The target was a bacterial UBP-type domain-containing protein, possibly just one domain of the full protein. Its binding site combined strands bearing aromatic side chains, several loops rich in charged residues, and a helix near the end of the chain.

Target sequence: MSDSHGTKDDNDGSGGFHAIDQSVPPSGTGCVECDRDGSWWVHLRRCAACGHIGCCDDSINRHATAHAEQTGHRIIQSFEPGEDWFWDYTEQRFVSGPRLAPPDSRPESQPVPGPAGRVPENWLEIVQSQDGPHT

The starting design, a helical minibinder of 84 residues: GLSKREKLRRLKEIRREFREELEKARTVEEKEEVMRKAMEELYSEVLDEEDRRRVEAAAKELGVRYYLREEFERFLAFVGQLLD

Modelled complex:
């Protein structure tokens, strides 16, 4: 288990479960919006409040961030196998969080970037050639 | 070596400089050079030998690949949290 890496404490827990709901399972094993639109992702993030699975900020679409902005759900957890860190978008730091409802990650057999069949052969060049992180 | 306070101060400067330089970088090569420079400064100016071992072990668990912006930003945030 990845440890909480900061000196901050539970000062982000105003009522507790509004930021994190450990009973809610992930929406699926792929980015909701990318699957709807026929697009692709680099890595996946899980909204800790509602289970939305969205693509990371290195992805061309950055749906996990868009979801956080649209809903106010500020906490995500990595949905990548072997990673259990939580991130707070508001504070821009790792935070601690409880074990969330299974599954903990996408299947290990599922490739990233993904999904299979939608990833351009030159995906790395595409991602690396994009303008700065917030253009 | 540097005190904890000095390490955290220098890390903040490296992060600020990294963001400023990345905003100016136009090409993939320039962006990669910005990240490489920030990494070199971190390892040469901030981390002592024990810090390096701790950072390397934890970076492996986090799956950081250093050449993608989000992963690098989180790596730098992680280092700050680990040093504190």

On the target, the strands supplied W85, W87 and F94, while the loops supplied H43, D57, D58, E83 and D84. All structures and outcomes here were computed rather than measured, with each variant judged by comparing its modelled interface with that of the best design so far. Mutations always refer to the binder.

## Design 1: V64I + R74P

V64I + R74P sharply reduced predicted binding. In the starting binder, loop residue V64 had no consistent partner, while R74 in helix 4 lay against the target's W85, W87 and F94. The mutant could not be placed reliably on the target. Proline may have disrupted the helix, though the two mutations were not separated here.

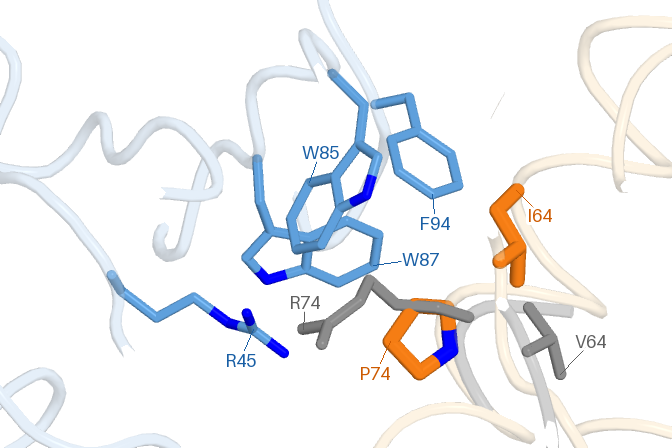
V64I + R74P near target residues W85, W87 and F94, with old side chains in gray, new ones in orange and the target's residues in blue. Here and below, any dashes link polar atoms that lie close in one sampled model; some don't hold up in repeat predictions, and the text doesn't count them.

## Design 2: R69K

R69K left predicted binding essentially unchanged. This helix 4 residue hydrogen-bonded to the target's D58 through its backbone, which lysine could do just as arginine had.

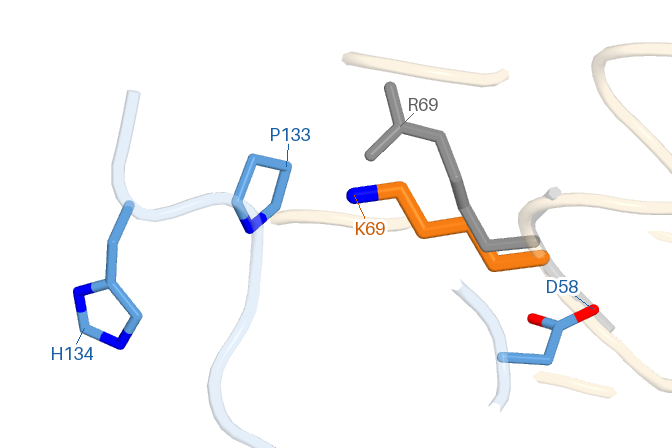
R69K with target residues D58, P133 and H134.

## Design 3: R74E

With R74E, predicted binding was greatly reduced. Arginine's packing against the target's W85, W87 and F94 gave way to a complex with no dependable arrangement. Glutamate is shorter and negatively charged, probably a poor match for electron-rich aromatic faces.

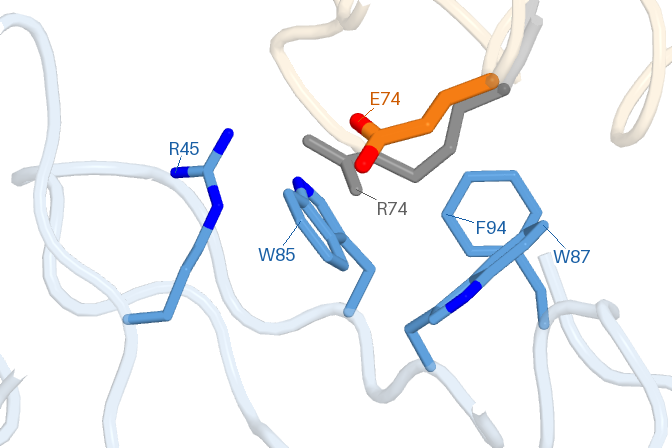
R74E with target residues R45, W85, W87 and F94.

## Design 4: R74M

R74M improved predicted binding and was carried forward. Methionine covered the same three target rings as arginine, and its flexible, nonpolar chain probably did so without the cost of partly burying a charge. The gain came even though the binder's R65 lost its hydrogen bond to the target's H43.

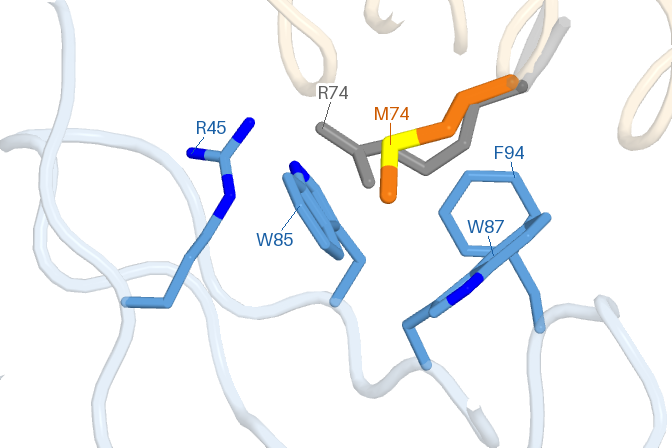
R74M with target residues R45, W85, W87 and F94.

## Design 5: E23K + Q81E

The pair E23K + Q81E reduced predicted binding by a wide margin. In helix 4, Q81 had rested against the target's R93 and F94 and hydrogen-bonded to the F94 backbone, whereas glutamate only grazed them. It lacks glutamine's hydrogen-bond donor, a plausible reason for the loss. Binder position 23, in helix 1, also shifted from the target's P133 to T135, and the binder's R65 regained its bond to the target's H43.

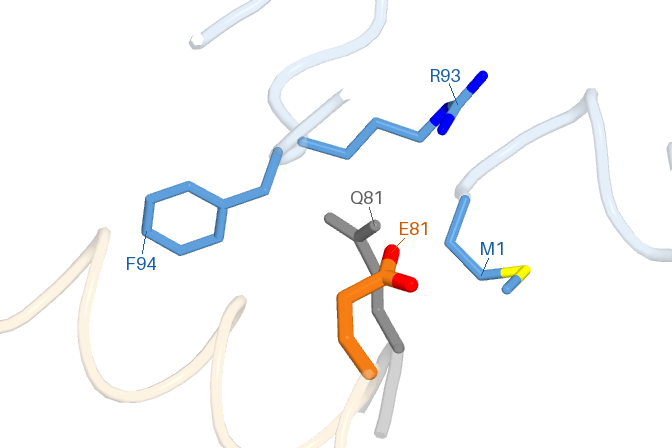
Q81E with target residues R93 and F94.

## Design 6: L68D + M74K

After L68D + M74K, predicted binding was steeply reduced, and the binder's placement became uncertain. Its loop residue L68 had leaned on the target's D58, so aspartate there risked repulsion, while lysine at 74 brought a charge back to the aromatic patch. Either or both could have been responsible.

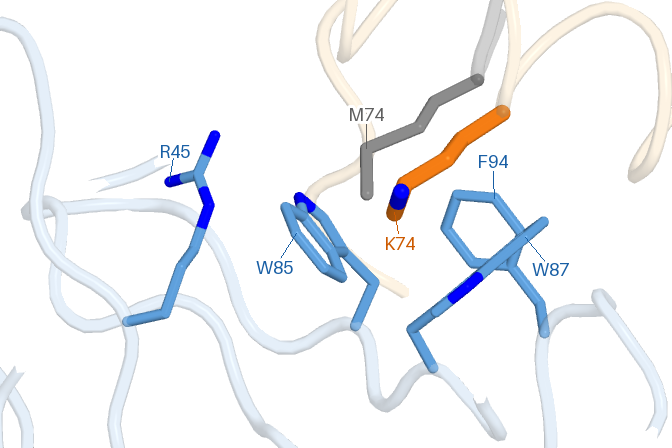
M74K with target residues R45, W85, W87 and F94.

## Design 7: E23K

On its own, E23K made no appreciable difference to predicted binding and was not kept. Contact with the target's P133 gave way to a light brush against T135, and the binder's R69 came near the target's like-charged R62. This neutral result pointed to Q81E as the main problem in design 5.

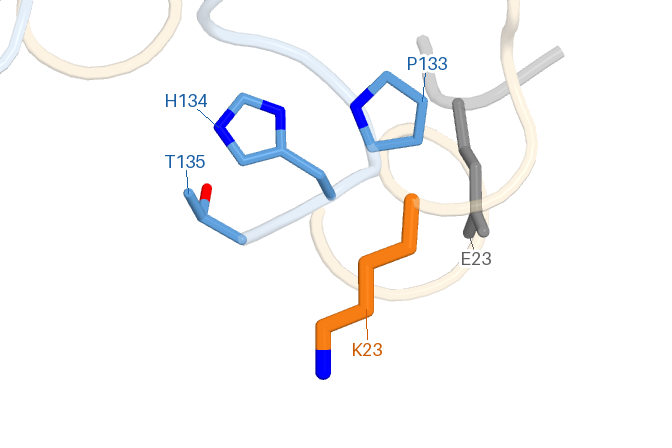
E23K with target residues P133, H134 and T135.

## Design 8: R65K

R65K improved predicted binding, joining M74 in the best design so far. Arginine at this loop position had been left without a stable partner, but lysine formed a salt bridge with the target's E83. Both are positive, so the difference probably lay in reach and geometry. The binder's K31 also gained a hydrogen bond to the backbone of the target's Q130.

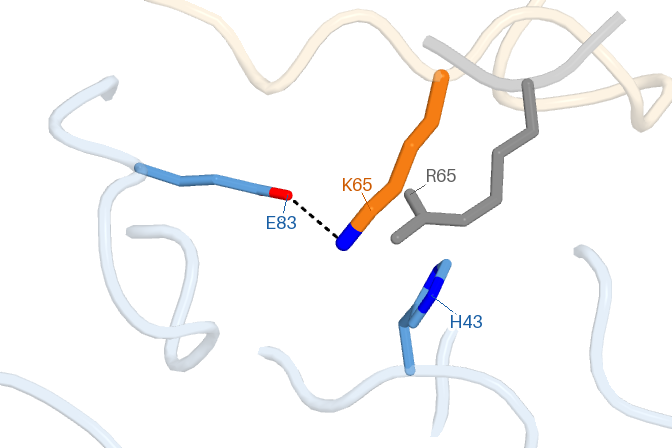
R65K with target residues H43 and E83.

## Design 9: E23K + V64I

Together, E23K + V64I improved predicted binding, and both were kept. Isoleucine, one carbon larger than valine, reached the target's W85 and F94 where valine had made no lasting contact. Binder position 23 merely skimmed the target's tail before and after. The added nonpolar packing seemed the likelier cause, although V64I was never tested alone.

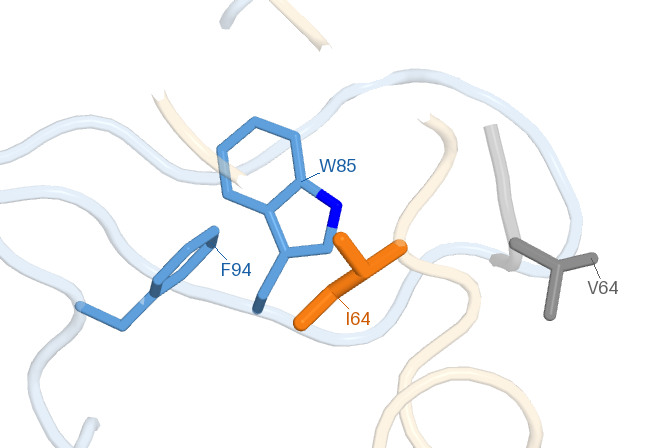
V64I with target residues W85 and F94, the old binder overlaid on the new pose.

## Design 10: E71M

E71M reduced predicted binding. This helix 4 position kept its backbone hydrogen bond to the target's D58 but lost the side-chain bond to H43, which apparently mattered more than relief from D58's nearby negative charge. The binder's L62 also replaced I64 against the target's W85 and F94, trading its backbone bond with D84 for one with W85.

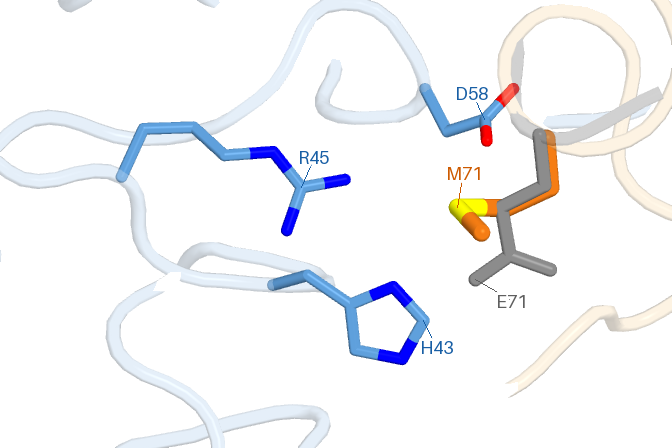
E71M with target residues H43, R45 and D58.

## Design 11: L62K + E70D

With L62K + E70D, predicted binding improved, and both mutations were retained. Position 62, in helix 3, kept its backbone-to-backbone bond with the target's D84. Position 70, in helix 4, stayed against the target's D57 and D58, now close to both negative charges. Elsewhere, the binder's K31 exchanged packing on the target's Q128 for a hydrogen bond to the S129 backbone. These small shifts did not clearly explain the gain.

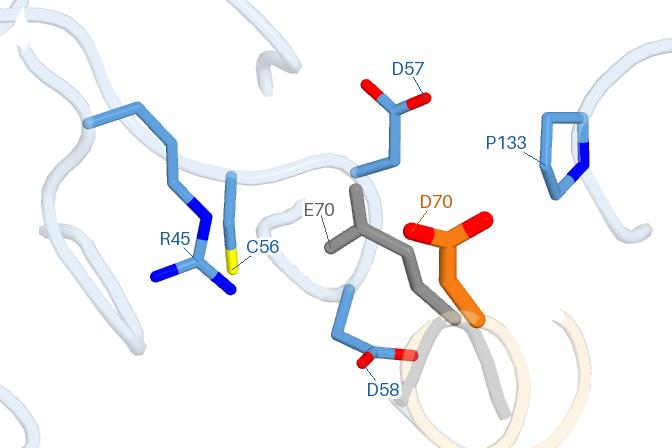
E70D with target residues R45, D57 and D58.

## Design 12: K23N + D70K

K23N + D70K led to reduced predicted binding. Binder position 23 remained marginal, and K70 preserved the packing on the target's D57 and D58. Lysine might seem ideal beside two aspartates, but it also sat near the target's R62, which may have repelled it. The binder's K31 meanwhile lost its bond to the target's Q130 and returned to Q128, so no single cause stood out.

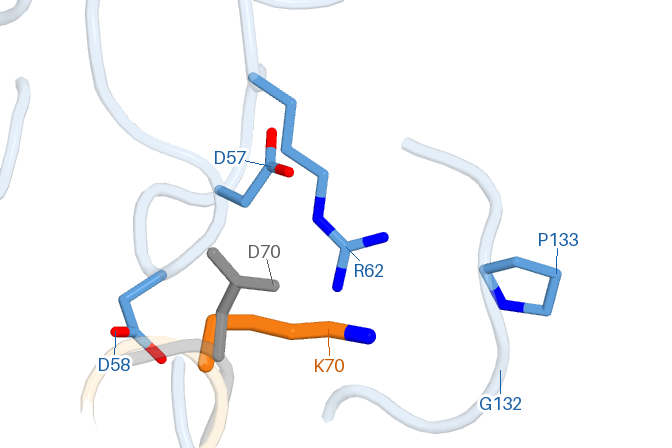
D70K with target residues D57, D58 and R62.

## Design 13: Q81G

Removing a side chain with Q81G reduced predicted binding. Glycine retained neither the packing against the target's R93 and F94 nor the hydrogen bond to the F94 backbone. As with glutamate earlier, the result suggested that glutamine's amide suited this strand.

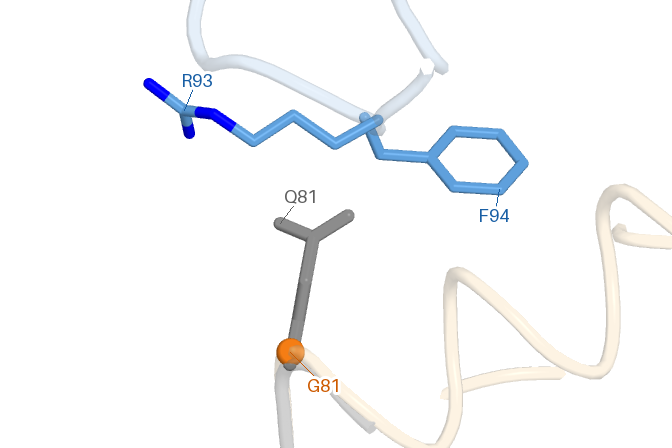
Q81G with target residues R93 and F94.

## Design 14: M74Y

M74Y reduced predicted binding. Tyrosine still touched the target's W87 and F94 and added a hydrogen bond to D57, but it lost methionine's contact with W85. A rigid ring probably fitted the three aromatic residues less well than a pliable chain.

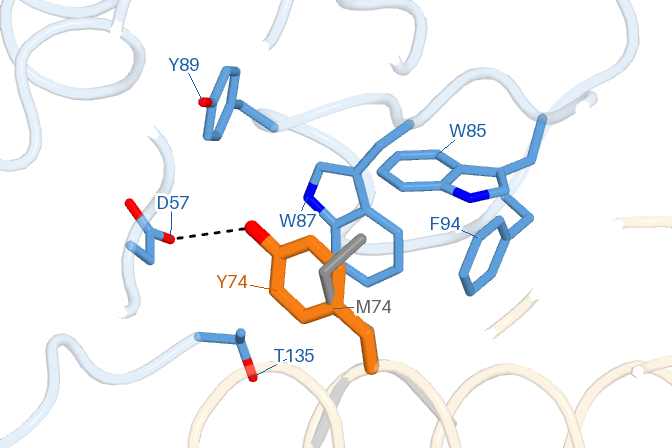
M74Y with target residues D57, W85, W87 and F94.

## Design 15: E71K + Q81Y

When E71K + Q81Y were combined, predicted binding was severely reduced, and no trustworthy bound arrangement emerged. The original side chains had hydrogen-bonded to the target's H43 and the backbone of its F94. Reversing one's charge and making the other a bulky ring plausibly disturbed both anchors, in unknown shares.

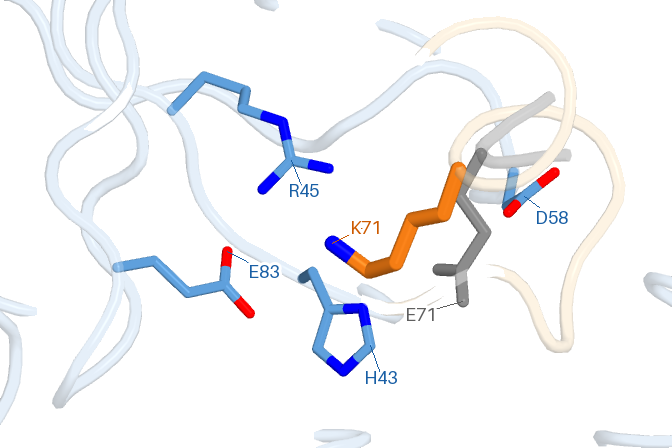
E71K with target residues H43, R45, D58 and E83.

## Design 16: K62H

With K62H, predicted binding stayed about the same, so lysine remained. Histidine preserved the backbone bond to the target's D84 and added packing and a side-chain hydrogen bond to that residue. The extra contacts brought no evident benefit.

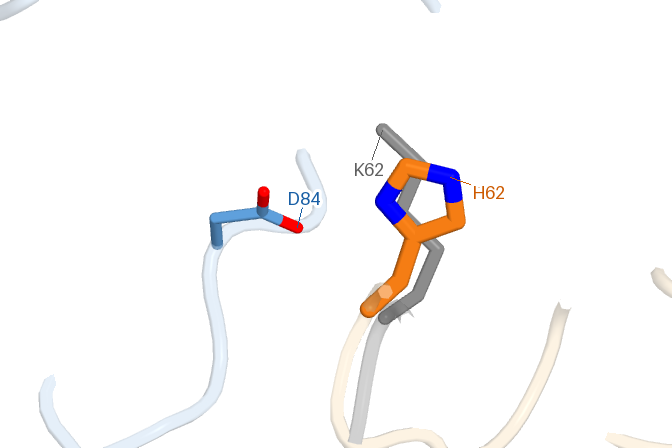
K62H with target residue D84.

## Design 17: R69K + D70E

R69K + D70E left predicted binding effectively unchanged, and neither was adopted. The binder's R69 had reached the target's Q130, D131 and G132, while lysine bonded to Q128 and the V127 backbone instead. Both mutated positions kept their backbone bonds to the target's D58, perhaps explaining the tolerance. The result also cautioned against crediting E70D alone for design 11.

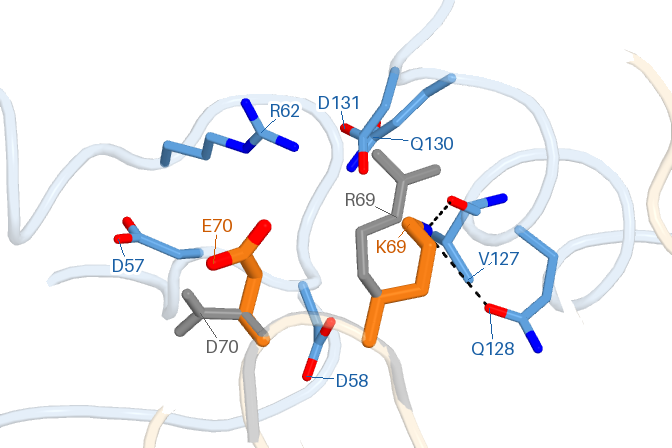
R69K + D70E with target residues D57, D58, V127, Q128, Q130 and D131.

## Design 18: R19T

R19T had no real effect on predicted binding. Neither arginine nor threonine at this helix 1 position made sustained contact with the target.

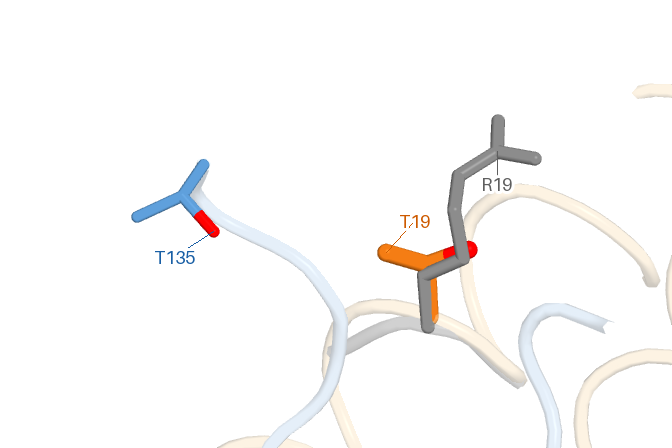
R19T with target residue T135.

## The overall best and its lessons

Design 11 ranked highest, carrying E23K + L62K + V64I + R65K + E70D + R74M. Its predicted binding was greatly improved over the start, and its interface was modelled with confidence.

Its sequence: GLSKREKLRRLKEIRREFREELKKARTVEEKEEVMRKAMEELYSEVLDEEDRRRVEAAAKEKGIKYYLRDEFEMFLAFVGQLLD

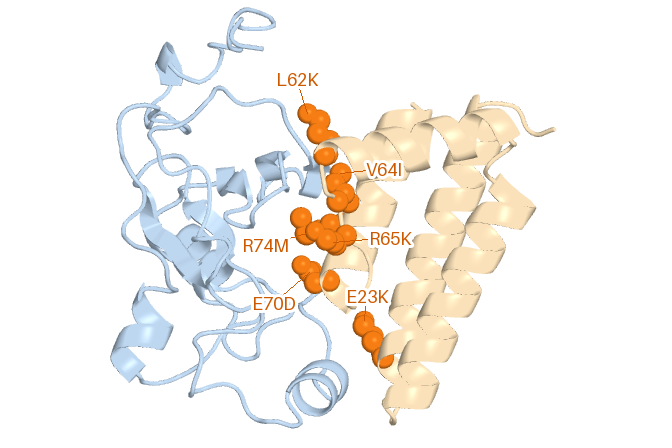
The whole final complex, with the target in pale blue, the binder in pale orange and side chains that differ from the start as orange spheres.

The predictions favored nonpolar cover for the target's W85, W87 and F94: a flexible methionine at binder position 74, supported by I64, A77 and F78. Around that patch they favored specific polar partners, with glutamine at 81 for the target's F94 backbone, glutamate at 71 for its H43 and lysine at 65 for its E83.

Binder positions 69 to 71 held the target's D58 through their backbones, and position 62 did the same with D84. Charge-preserving swaps at 69 and 70 were tolerated, as was histidine at 62, while positions 19 and 23 appeared to matter little.

The predictions argued against glutamate or tyrosine at binder position 74 and against giving up the hydrogen-bonding side chains at 71 and 81. Proline or lysine at 74, aspartate at 68 and lysine at 70 also looked best avoided, though each was seen only alongside another mutation.